# Varying a nanobody against a universal stress protein

The target, a universal stress protein from Burkholderiales: MKILLAVDDSPFSKHMLAYLAAHAEWFNPANDYTVLHCITPLPNGLAPLLDAAQTRAREEAEAQAVFAPLRVFLERHQIKPSFVHEVGHPASAITGLAQRGGFDLVMVGSRGHGALGSLVLGSTATKVLALSKVPVLIIRHDERHASARV

The starting binder, a 123-residue nanobody: QVQLQESGGGLVQPGGSLRLSCAASGFTFSDYTMNWVRQAPGEGREWVSEISSGGTYAVYADSVKGRFTIARDNVKNTLYLLMDSLKSDDTAVYYCARWGRMNRGDHGEDVSWGQGTQVTVSS

Predicted structure:
Amino acid sequence: MKILLAVDDSPFSKHMLAYLAAHAEWFNPANDYTVLHCITPLPNGLAPLLDAAQTRAREEAEAQAVFAPLRVFLERHQIKPSFVHEVGHPASAITGLAQRGGFDLVMVGSRGHGALGSLVLGSTATKVLALSKVPVLIIRHDERHASARV
Amino acid sequence: QVQLQESGGGLVQPGGSLRLSCAASGFTFSDYTMNWVRQAPGEGREWVSEISSGGTYAVYADSVKGRFTIARDNVKNTLYLLMDSLKSDDTAVYYCARWGRMNRGDHGEDVSWGQGTQVTVSS
């Protein structure tokens, strides 16, 4: 299977990957995994402060900072994914890549960077569910095993 | 109300060090990516550094990389900029900034700015 793993620097992304690694009976390490990090476009108040080269350097540095610890973690569990980053709104980037890349499954955490504490699902997960034409698996942070999926 | 208050600026000789602080209130500090931006005299604002909400990674402009360290204390709701090996080119007003990265639909709250603290590096 081709599986897209949407990540950021939040504990929900690490929890999702830990769940994946702990359930090899469901997630074969030999599957084709791609880890995607979506970099939100600079806000209007900051975008004029950076030129194109600075913007690219920032985006690359953010992506590598997010990926470095995840690479170490996944390698320890014999999972060698492709790592890609894209600039854009997270839900659109995730669903767009999943479709054009021929992915069979999208995995997301229940929340992400900046999630509100009272919400069960973050805005990205909610929008991915609404937009995706590819099956979506949401990994919740409530428990150490798969029972939170029901 | 989002409030950001910078402090710790001052006059320093080239090669010196300073620690800037930014006290945050009016929002859940630990949910937000935080930034430092500076404005040199007679120039536009320049992005300096970013730290993730959990403090797990930081990104720096090439002009400060290796000399400046961004840090945060999510218990004290405080952002820091540790500046070493200061140069005259670092003379600027330094602002802390909160981005509206949590939701791109947060109209009018794309960036919240502090009032700034002056750093002057003079030989």
């Amino acid at each position: 299977m081709k599986i897209l793993l949407a990540v950021d620097d939040s504990p929900f992304s690490k929890h999702m990957l830990a769940y994946l690694a702990a359930h090899a009976e469901w997630f074969n390490p030999a599957n084709d995994y791609t880890v995607l990090h979506c970099i939100t476009p600079l806000p209007n108040g900051l975008a004029p402060l950076l030129d194109a080269a600075q913007t690219r350097a920032r985006e690359e540095a953010e992506a590598q900072a997010v990926f470095a610890p995840l690479r170490v973690f996944l390698e320890r569990h014999q999972i060698k994914p492709s790592f890609v980053h894209e600039v854009g709104h997270p839900a659109s980037a995730i669903t767009g890549l999943a479709q054009r890349g021929g992915f069979d499954l999208v995995m997301v955490g229940s929340r992400g960077h900046g999630a509100l504490g009272s919400l069960v699902l973050g805005s990205t997960a909610t929008k991915v569910l609404a937009l995706s034409k590819v099956p979506v698996l949401i990994i919740r942070h409530d428990e150490r095993h798969a029972s939170a999926r029901v | 109300q989002v409030q950001l208050q910078e402090s710790g600026g001052g006059l320093v000789q080239p090669g010196g060090s300073l620690r800037l602080s930014c006290a945050a209130s009016g929002f859940t500090f630990s949910d937000y990516t935080m930034n430092w931006v500076r404005q040199a005299p007679g120039e536009g604002r320049e992005w300096v550094s970013e730290i993730s909400s959990g403090g797990t990674y930081a990104v720096y402009a090439d002009s400060v990389k290796g000399r400046f360290t961004i840090a945060r204390d999510n218990v004290k709701n405080t952002l820091y900029l540790l500046m070493d090996s200061l140069k005259s080119d670092d003379t600027a007003v330094y602002y802390c900034a909160r981005w509206g990265r949590m939701n791109r639909g947060d109209h009018g709250e794309d960036v919240s700015w502090g009032q700034g603290t002056q750093v002057t590096v003079s030989s």

The site combines helices and loops. The binder's framework covers target Leu46, Leu49 and Leu50, while its CDR3 loop rests on the neighboring Leu42, Pro43 and Gly45. Its CDR2 loop faces a helix carrying target Arg58, Glu62 and Ala65, and also reaches target Asp9.

All structures and changes in binding here come from computation, with nothing measured. Numbering is sequential along each chain and follows no antibody scheme. Each variant mutates the best binder so far, called the incumbent, and is compared with it.

## 1. Y57F

Is Y57F bad news for binding?

Yes, the prediction is unfavorable. In CDR2, Tyr57 lies against target Asp9, Glu62, Ala65 and Val66, and phenylalanine keeps the same neighbors. The contacts do not explain the drop, though the missing hydroxyl may be useful beside these acidic residues. Tyrosine stays.

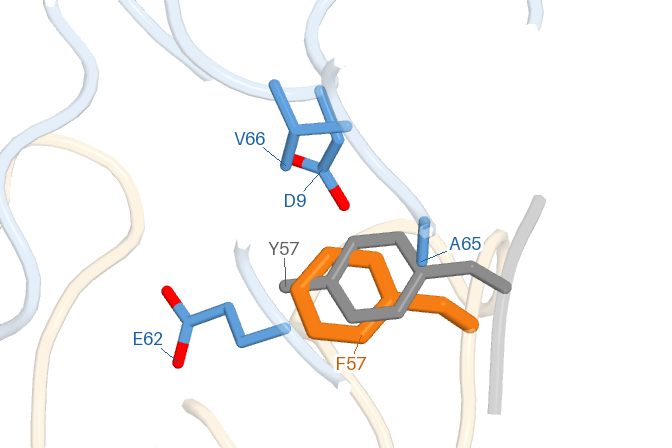
Y57F, with the old side chain in gray, the new one in orange, and target Asp9, Glu62, Ala65 and Val66 in blue. Dashes in these pictures mark polar contacts in a single prediction; the text counts only contacts that most of the models share.

## 2. R104L

Before R104L goes on the order sheet, does it hurt binding?

No, it is predicted to help. Arg104 in CDR3 has no stable partner. With leucine the binder shifts, and the residue nestles against target Val7, Asp8 and Thr124, making backbone hydrogen bonds to the latter two. An uncharged side chain may let the loop settle where arginine does not. This variant becomes the incumbent.

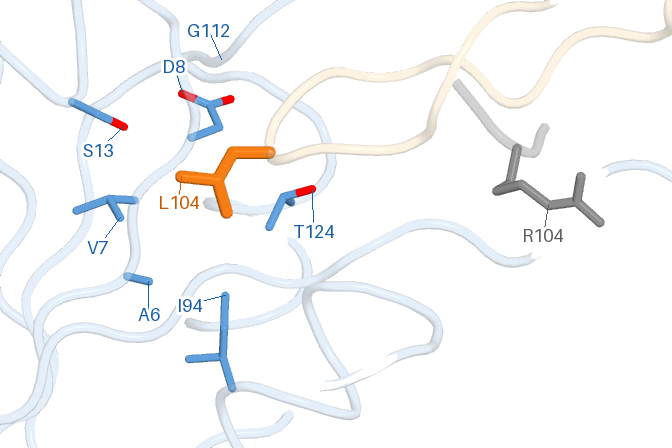
R104L, with the old binder overlaid on the new pose, near target Val7, Asp8, Ile94 and Thr124.

## 3. N103V

Is N103V expected to enhance affinity or reduce it?

It is expected to reduce it. Asn103 in CDR3 only brushes target Asp8 and Asp9, and valine makes no lasting contact. Next door, binder Leu104 loses its packing with target Val7 and Thr124 and its hydrogen bond to Thr124. The asparagine may help shape the loop, and it is retained.

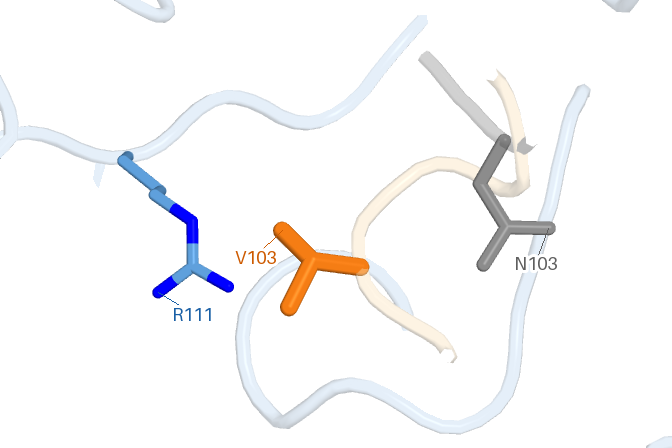
N103V near target Arg111, with the old binder overlaid on the new pose.

## 4. R101A

Does R101A raise, lower or preserve binding?

It lowers predicted binding sharply. Arg101 in CDR3 forms salt bridges with target Asp9 and Glu62, whereas alanine reaches neither. The binder shifts, bringing its Val59 against target Ala61 but loosening Leu104's packing with target Val7 and Asp8. Leaving the acidic patch without a positive partner is the likely cost, and Arg101 stays.

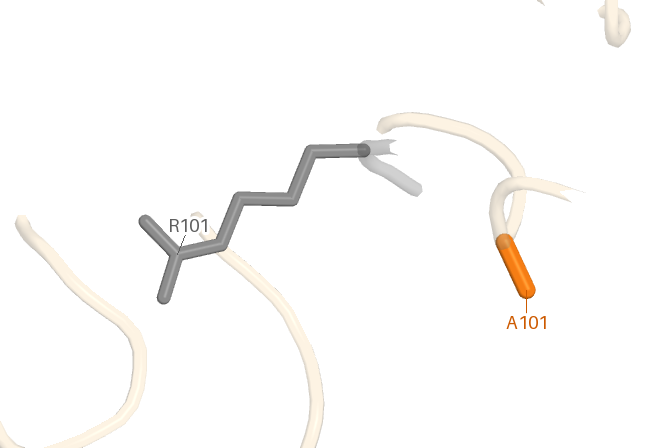
R101A, with the old binder overlaid on the new pose and no target residue near enough to draw.

## 5. W99F

Might the W99F variant bind more poorly?

Yes, poorer binding is expected. Trp99 in CDR3 sits against target Leu42, Pro43, Leu46 and Arg58, and so does phenylalanine. The smaller ring may fit this pose less well, but the unchanged contacts offer no clear explanation. The incumbent stands.

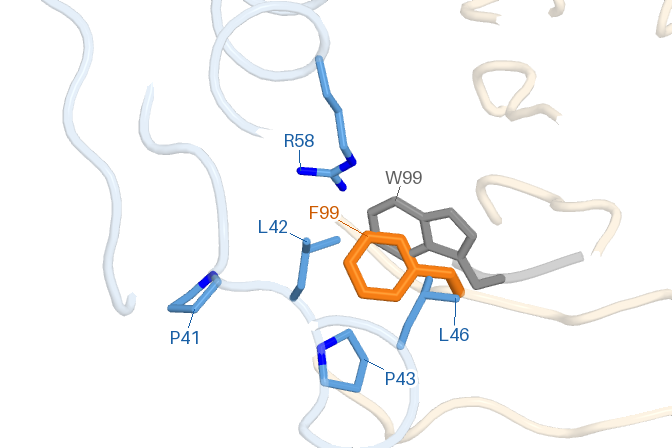
W99F among target Pro41, Leu42, Pro43, Leu46 and Arg58.

## 6. Y57N

Where does Y57N land relative to the incumbent?

It lands far below in predicted binding. The binder's Tyr57 now covers Ala61, Glu62 and Ala65 on the target helix. With asparagine, the binder cannot be placed reliably, so its contacts are unknown. A short amide probably cannot replace the broad ring lying over these small alanines. The variant is dropped.

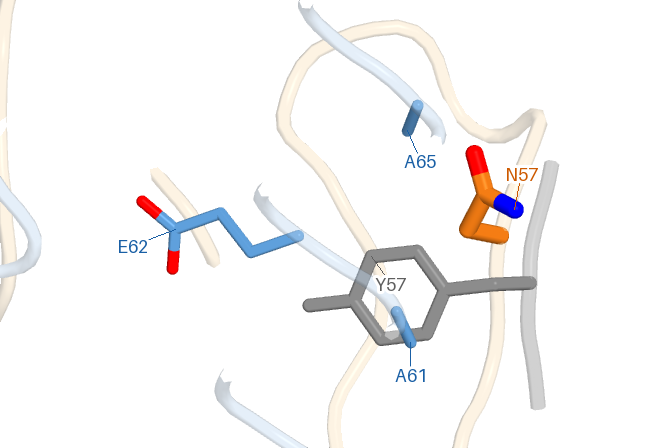
Y57N beside target Ala61, Glu62 and Ala65.

## 7. M102G+L104G+G105S

Does M102G+L104G+G105S spell bad news for binding?

No, the prediction is neither good nor bad. In CDR3, Met102 gives up target Thr40 and Pro90, and Leu104 gives up target Val7, Asp8 and Thr124, with neither glycine finding a partner. Binder Ser105 grazes target Ser123, much as Gly105 does. The contacts do not explain the tie, which suggests that the lost packing is dispensable in this combination. The incumbent is kept.

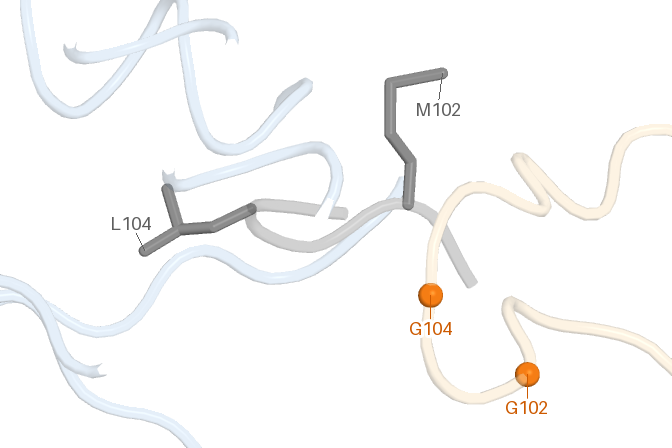
L104G and M102G, with the old binder overlaid on the new pose and no target residue near enough to draw.

## 8. E50K+V59Y+R101Y

Before anyone orders E50K+V59Y+R101Y, does it hurt binding?

Yes, predicted binding suffers badly. In the incumbent, Glu50 and Val59 of CDR2 both meet target Arg58, the glutamate through a salt bridge, while Arg101 pairs with target Asp9 and Glu62. The variant has no dependable pose and is set aside. Charge repulsion at 50, crowding at 59 and lost salt bridges at 101 could all contribute.

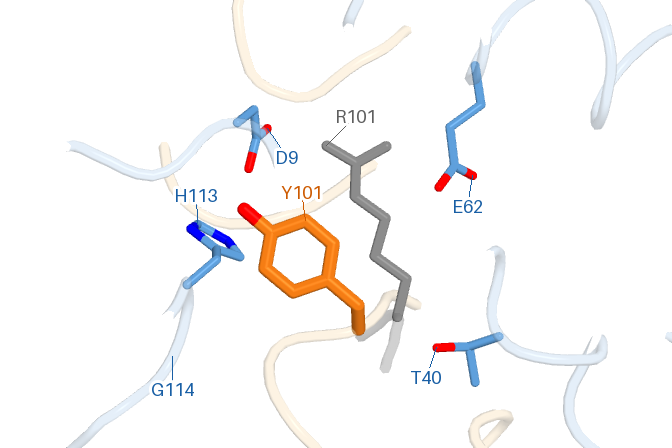
R101Y, overlaid on the earlier pose, near target Asp9, Thr40, Glu62 and His113.

## 9. T56S

Should T56S be affinity-enhancing or affinity-reducing?

It is expected to be neither. Thr56 in CDR2 just skims target Ala65, and serine does likewise, so the missing methyl group seems to matter little. Binder Trp99 loses contact with target Arg58 at no evident cost. Threonine remains.

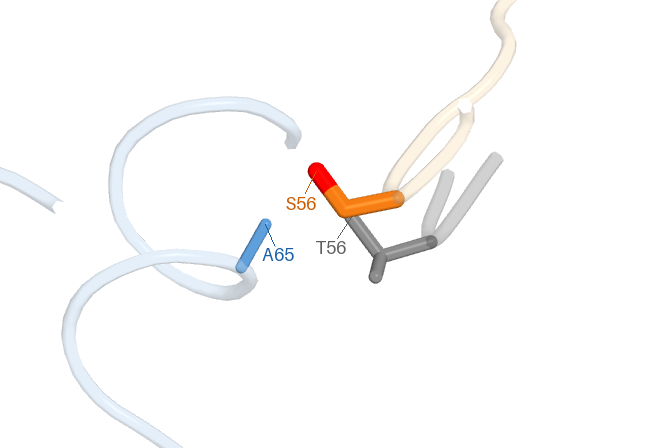
T56S next to target Ala65.

## 10. N103I+G105N+H107T

Is binding raised, lowered or preserved by N103I+G105N+H107T?

It is predicted to be lowered. These CDR3 positions start with faint contacts or none. Ile103 now leans on target Asp8, Asn105 meets target Phe12 and shares a backbone hydrogen bond with target Ser123, and Thr107 lightly touches the surface. However, binder Leu104 loses packing with target Val7 and Thr124, and binder Glu50 approaches the like-charged target Glu62. Those costs may outweigh the gains, and the mutations are discarded.

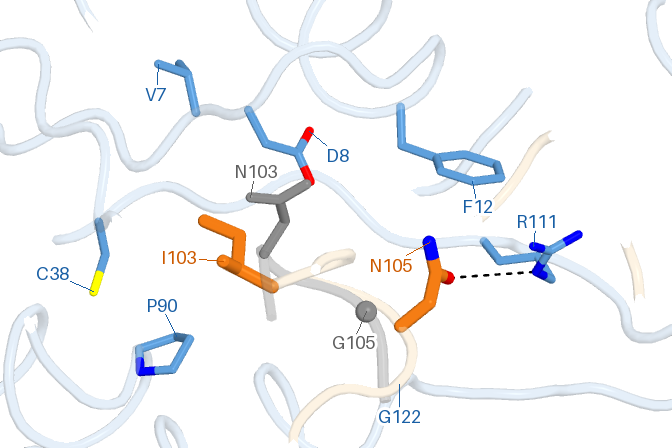
G105N and N103I, with target residues including Val7, Asp8, Phe12 and Pro90.

## 11. Y57L

Might Y57L be expected to weaken binding?

Yes, much weaker binding is expected. Binder Tyr57 rests on target Ala61, Glu62 and Ala65, but the leucine variant finds no convincing placement. Hydrophobicity alone appears insufficient, and a flat aromatic ring probably suits this helix face better than a branched chain. Tyrosine is kept.

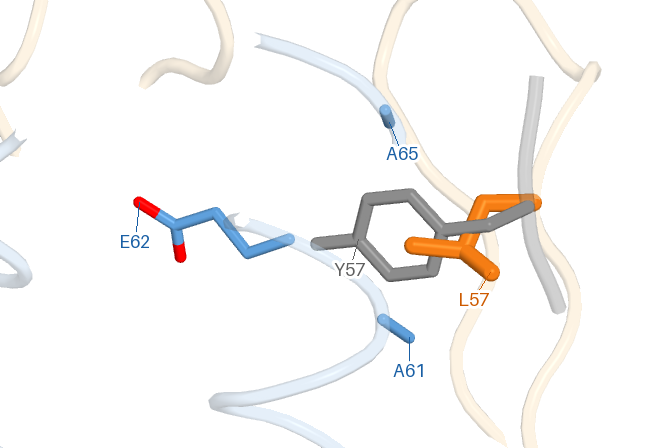
Y57L, overlaid on the earlier pose, beside target Ala61, Glu62 and Ala65.

## 12. S53R

Where does S53R stand against the incumbent?

It stands above it in predicted binding. Ser53 in CDR2 hardly reaches target Asp9, while arginine forms a salt bridge with it and lies against target His113. The added length and positive charge plausibly suit this acidic edge of the site. S53R joins R104L in the new incumbent.

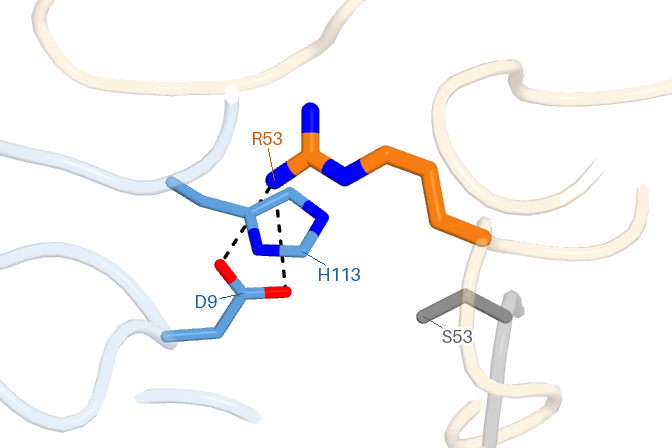
S53R with target Asp9 and His113.

## 13. T56I

May I ask whether T56I is bad news for binding?

Yes, it is predicted to be. Isoleucine turns the glancing contact between binder Thr56 and target Ala65 into real packing, which does not explain the decline. Since serine is tolerated here, a small hydroxyl-bearing residue may be preferable at this rim position. Thr56 stays.

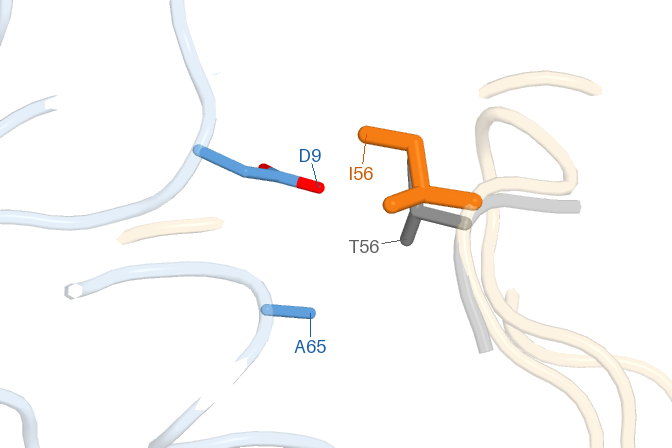
T56I near target Asp9 and Ala65.

## 14. D31R+R53P+R101A

If D31R+R53P+R101A goes on the order sheet, will binding suffer?

Yes, it is predicted to suffer. Proline removes binder Arg53's salt bridge with target Asp9 and its packing with target His113. Asp31 in CDR1 only grazes that histidine, and binder Arg101 by now only grazes target Gly114. Neither of their replacements holds a contact. Losing Arg53 is a plausible cause, although this variant does not isolate it. The incumbent is unchanged.

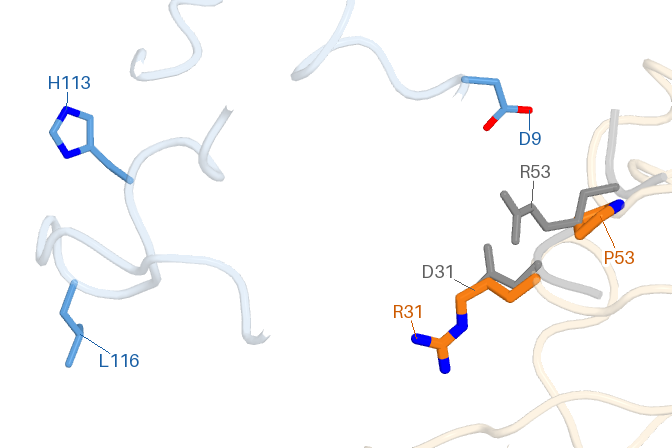
R53P and D31R with target Asp9, His113 and Leu116.

## 15. V59Y+W99F+L104G

Is V59Y+W99F+L104G likely to enhance or reduce affinity?

A large reduction is expected. Binder Tyr59 keeps target Arg58 and adds Ala57, while binder Phe99 trades target Pro41 and Leu42 for Gly45. Gly104 loses the leucine's packing and backbone hydrogen bonds, merely brushing target Lys127. The binder also shifts, taking its Arg53 off target His113 and its Val111 off target Pro43. No single mutation can be blamed, and none is kept.

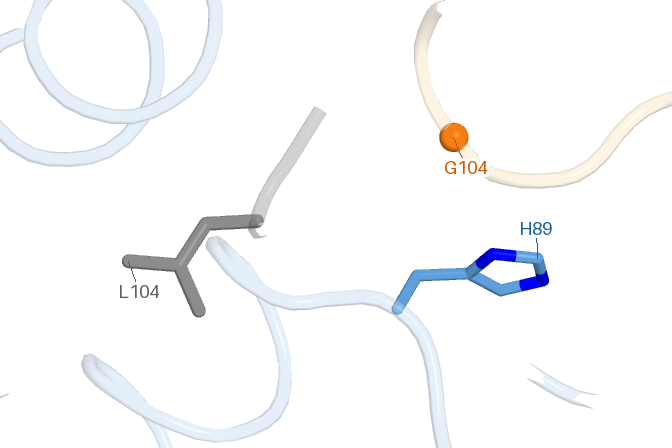
L104G near target His89, with the old binder overlaid on the new pose.

## 16. W99D+M102H+L104N

Does W99D+M102H+L104N raise binding, lower it or leave it alone?

It raises predicted binding. In CDR3, Asp99 retains the tryptophan's contacts with target Pro43 and Leu46 but releases Pro41 and Leu42. Whereas Met102 now rests on target Glu62, His102 only skims target Thr40, and Asn104 exchanges the leucine's close contacts for a light touch on target Ser123 and Thr124. Asn35 in CDR1 gains packing with target Leu46.

These mostly thinner contacts do not explain the gain, though a more polar loop may settle more comfortably. All three mutations pass together into the new incumbent.

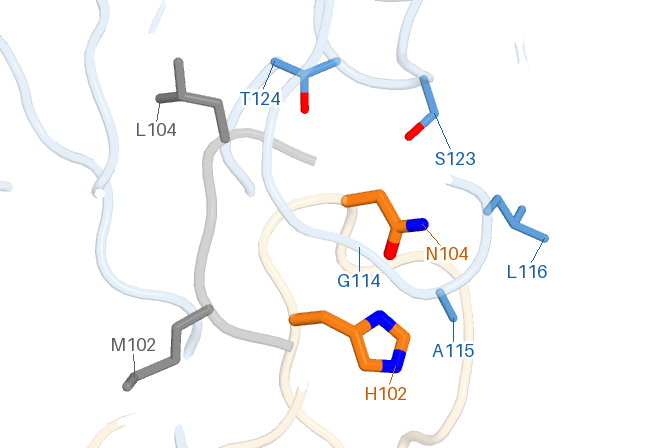
L104N and M102H, with the old binder overlaid on the new pose, near target Gly114, Leu116, Ser123 and Thr124.

## 17. E50S+H102G+N103R

Could the E50S+H102G+N103R variant bind more poorly?

Yes, poorer binding is predicted. Binder Ser50 offers target Arg58 a hydrogen bond in place of a salt bridge, and Gly102 loses the faint contact with target Thr40. Binder Arg103, replacing a barely engaged asparagine, forms a salt bridge with target Asp9 and meets target Ser10. Elsewhere, binder Arg53 gains a salt bridge with target Glu62, but packing is lost between binder Tyr57 and that glutamate, binder Asn35 and target Leu46, and binder Asp99 and target Pro43. The new charge pairs apparently fail to compensate, so the incumbent stays.

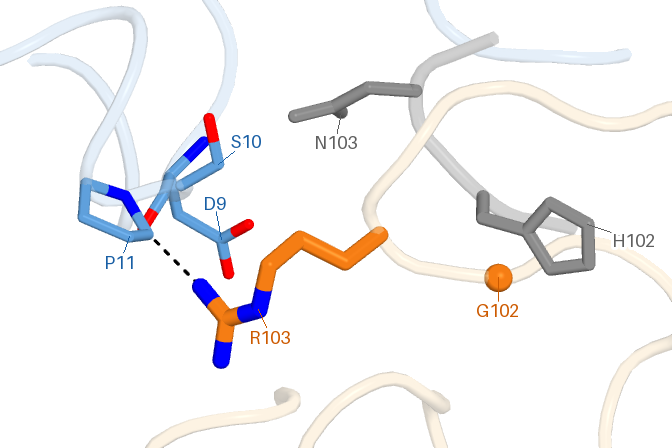
N103R and H102G, with the old binder overlaid on the new pose, near target Asp9, Ser10 and Pro11.

## 18. Y57K+D99K+V111Y

Where does Y57K+D99K+V111Y land beside the incumbent?

Its predicted binding is far lower. The incumbent's Tyr57 covers the helix and hydrogen-bonds to target Glu62, while its Asp99 and Val111 in CDR3 press against target Pro43 and Leu46. The variant yields no trustworthy pose and is dropped. Losing the ring fits the other results at position 57, but charge reversal at 99 and bulk at 111 may also matter.

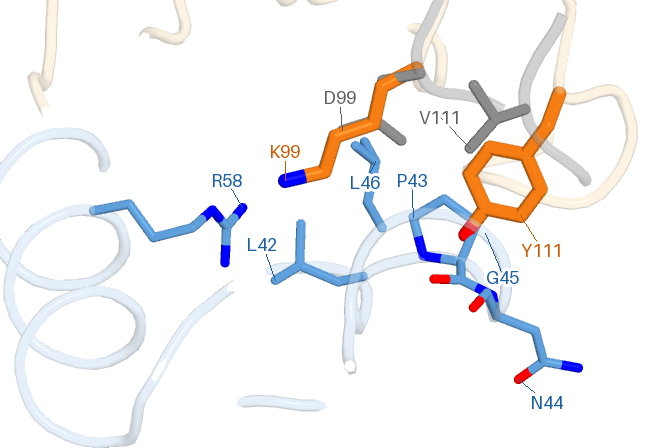
V111Y and D99K, overlaid on the earlier pose, near target Leu42, Pro43, Gly45, Leu46 and Arg58.

## What does this target want from a binder?

The best design is variant 16, which carries S53R+W99D+M102H+L104N relative to the start and is predicted to bind far better, with a confidently modelled interface.

Its sequence: QVQLQESGGGLVQPGGSLRLSCAASGFTFSDYTMNWVRQAPGEGREWVSEISRGGTYAVYADSVKGRFTIARDNVKNTLYLLMDSLKSDDTAVYYCARDGRHNNGDHGEDVSWGQGTQVTVSS

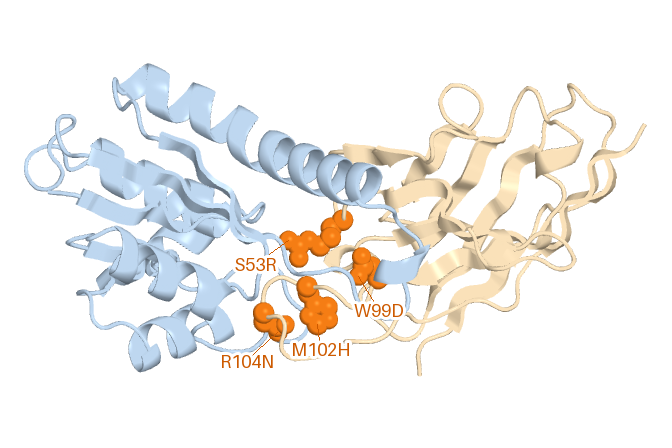
The whole complex, with the target in pale blue, the binder in pale orange, and side chains that differ from the start as orange spheres.

The predictions favor covering the target's hydrophobic stretch while matching the charges beside it. Binder Val37, Arg45 and Trp47 gather around target Leu49, and binder Asn35, Asp99 and Val111 around target Leu46. For charge, they favor an acidic residue at binder position 50 facing target Arg58, and arginine at 53 facing target Asp9. Binder Asp106 also pairs with target Lys127, though no variant tests it. Binder Arg101 is worth keeping, even if its salt bridges fade in later poses.

The clearest preference is for tyrosine at binder position 57, against the target helix. The predictions also favor threonine or serine at 56 and asparagine at 103, and they support the binder's polar Asp99, His102 and Asn104 only as a set. They argue against removing the ring at 57, leaving the target's acidic patch without an arginine, or judging a mutation by its added contacts alone.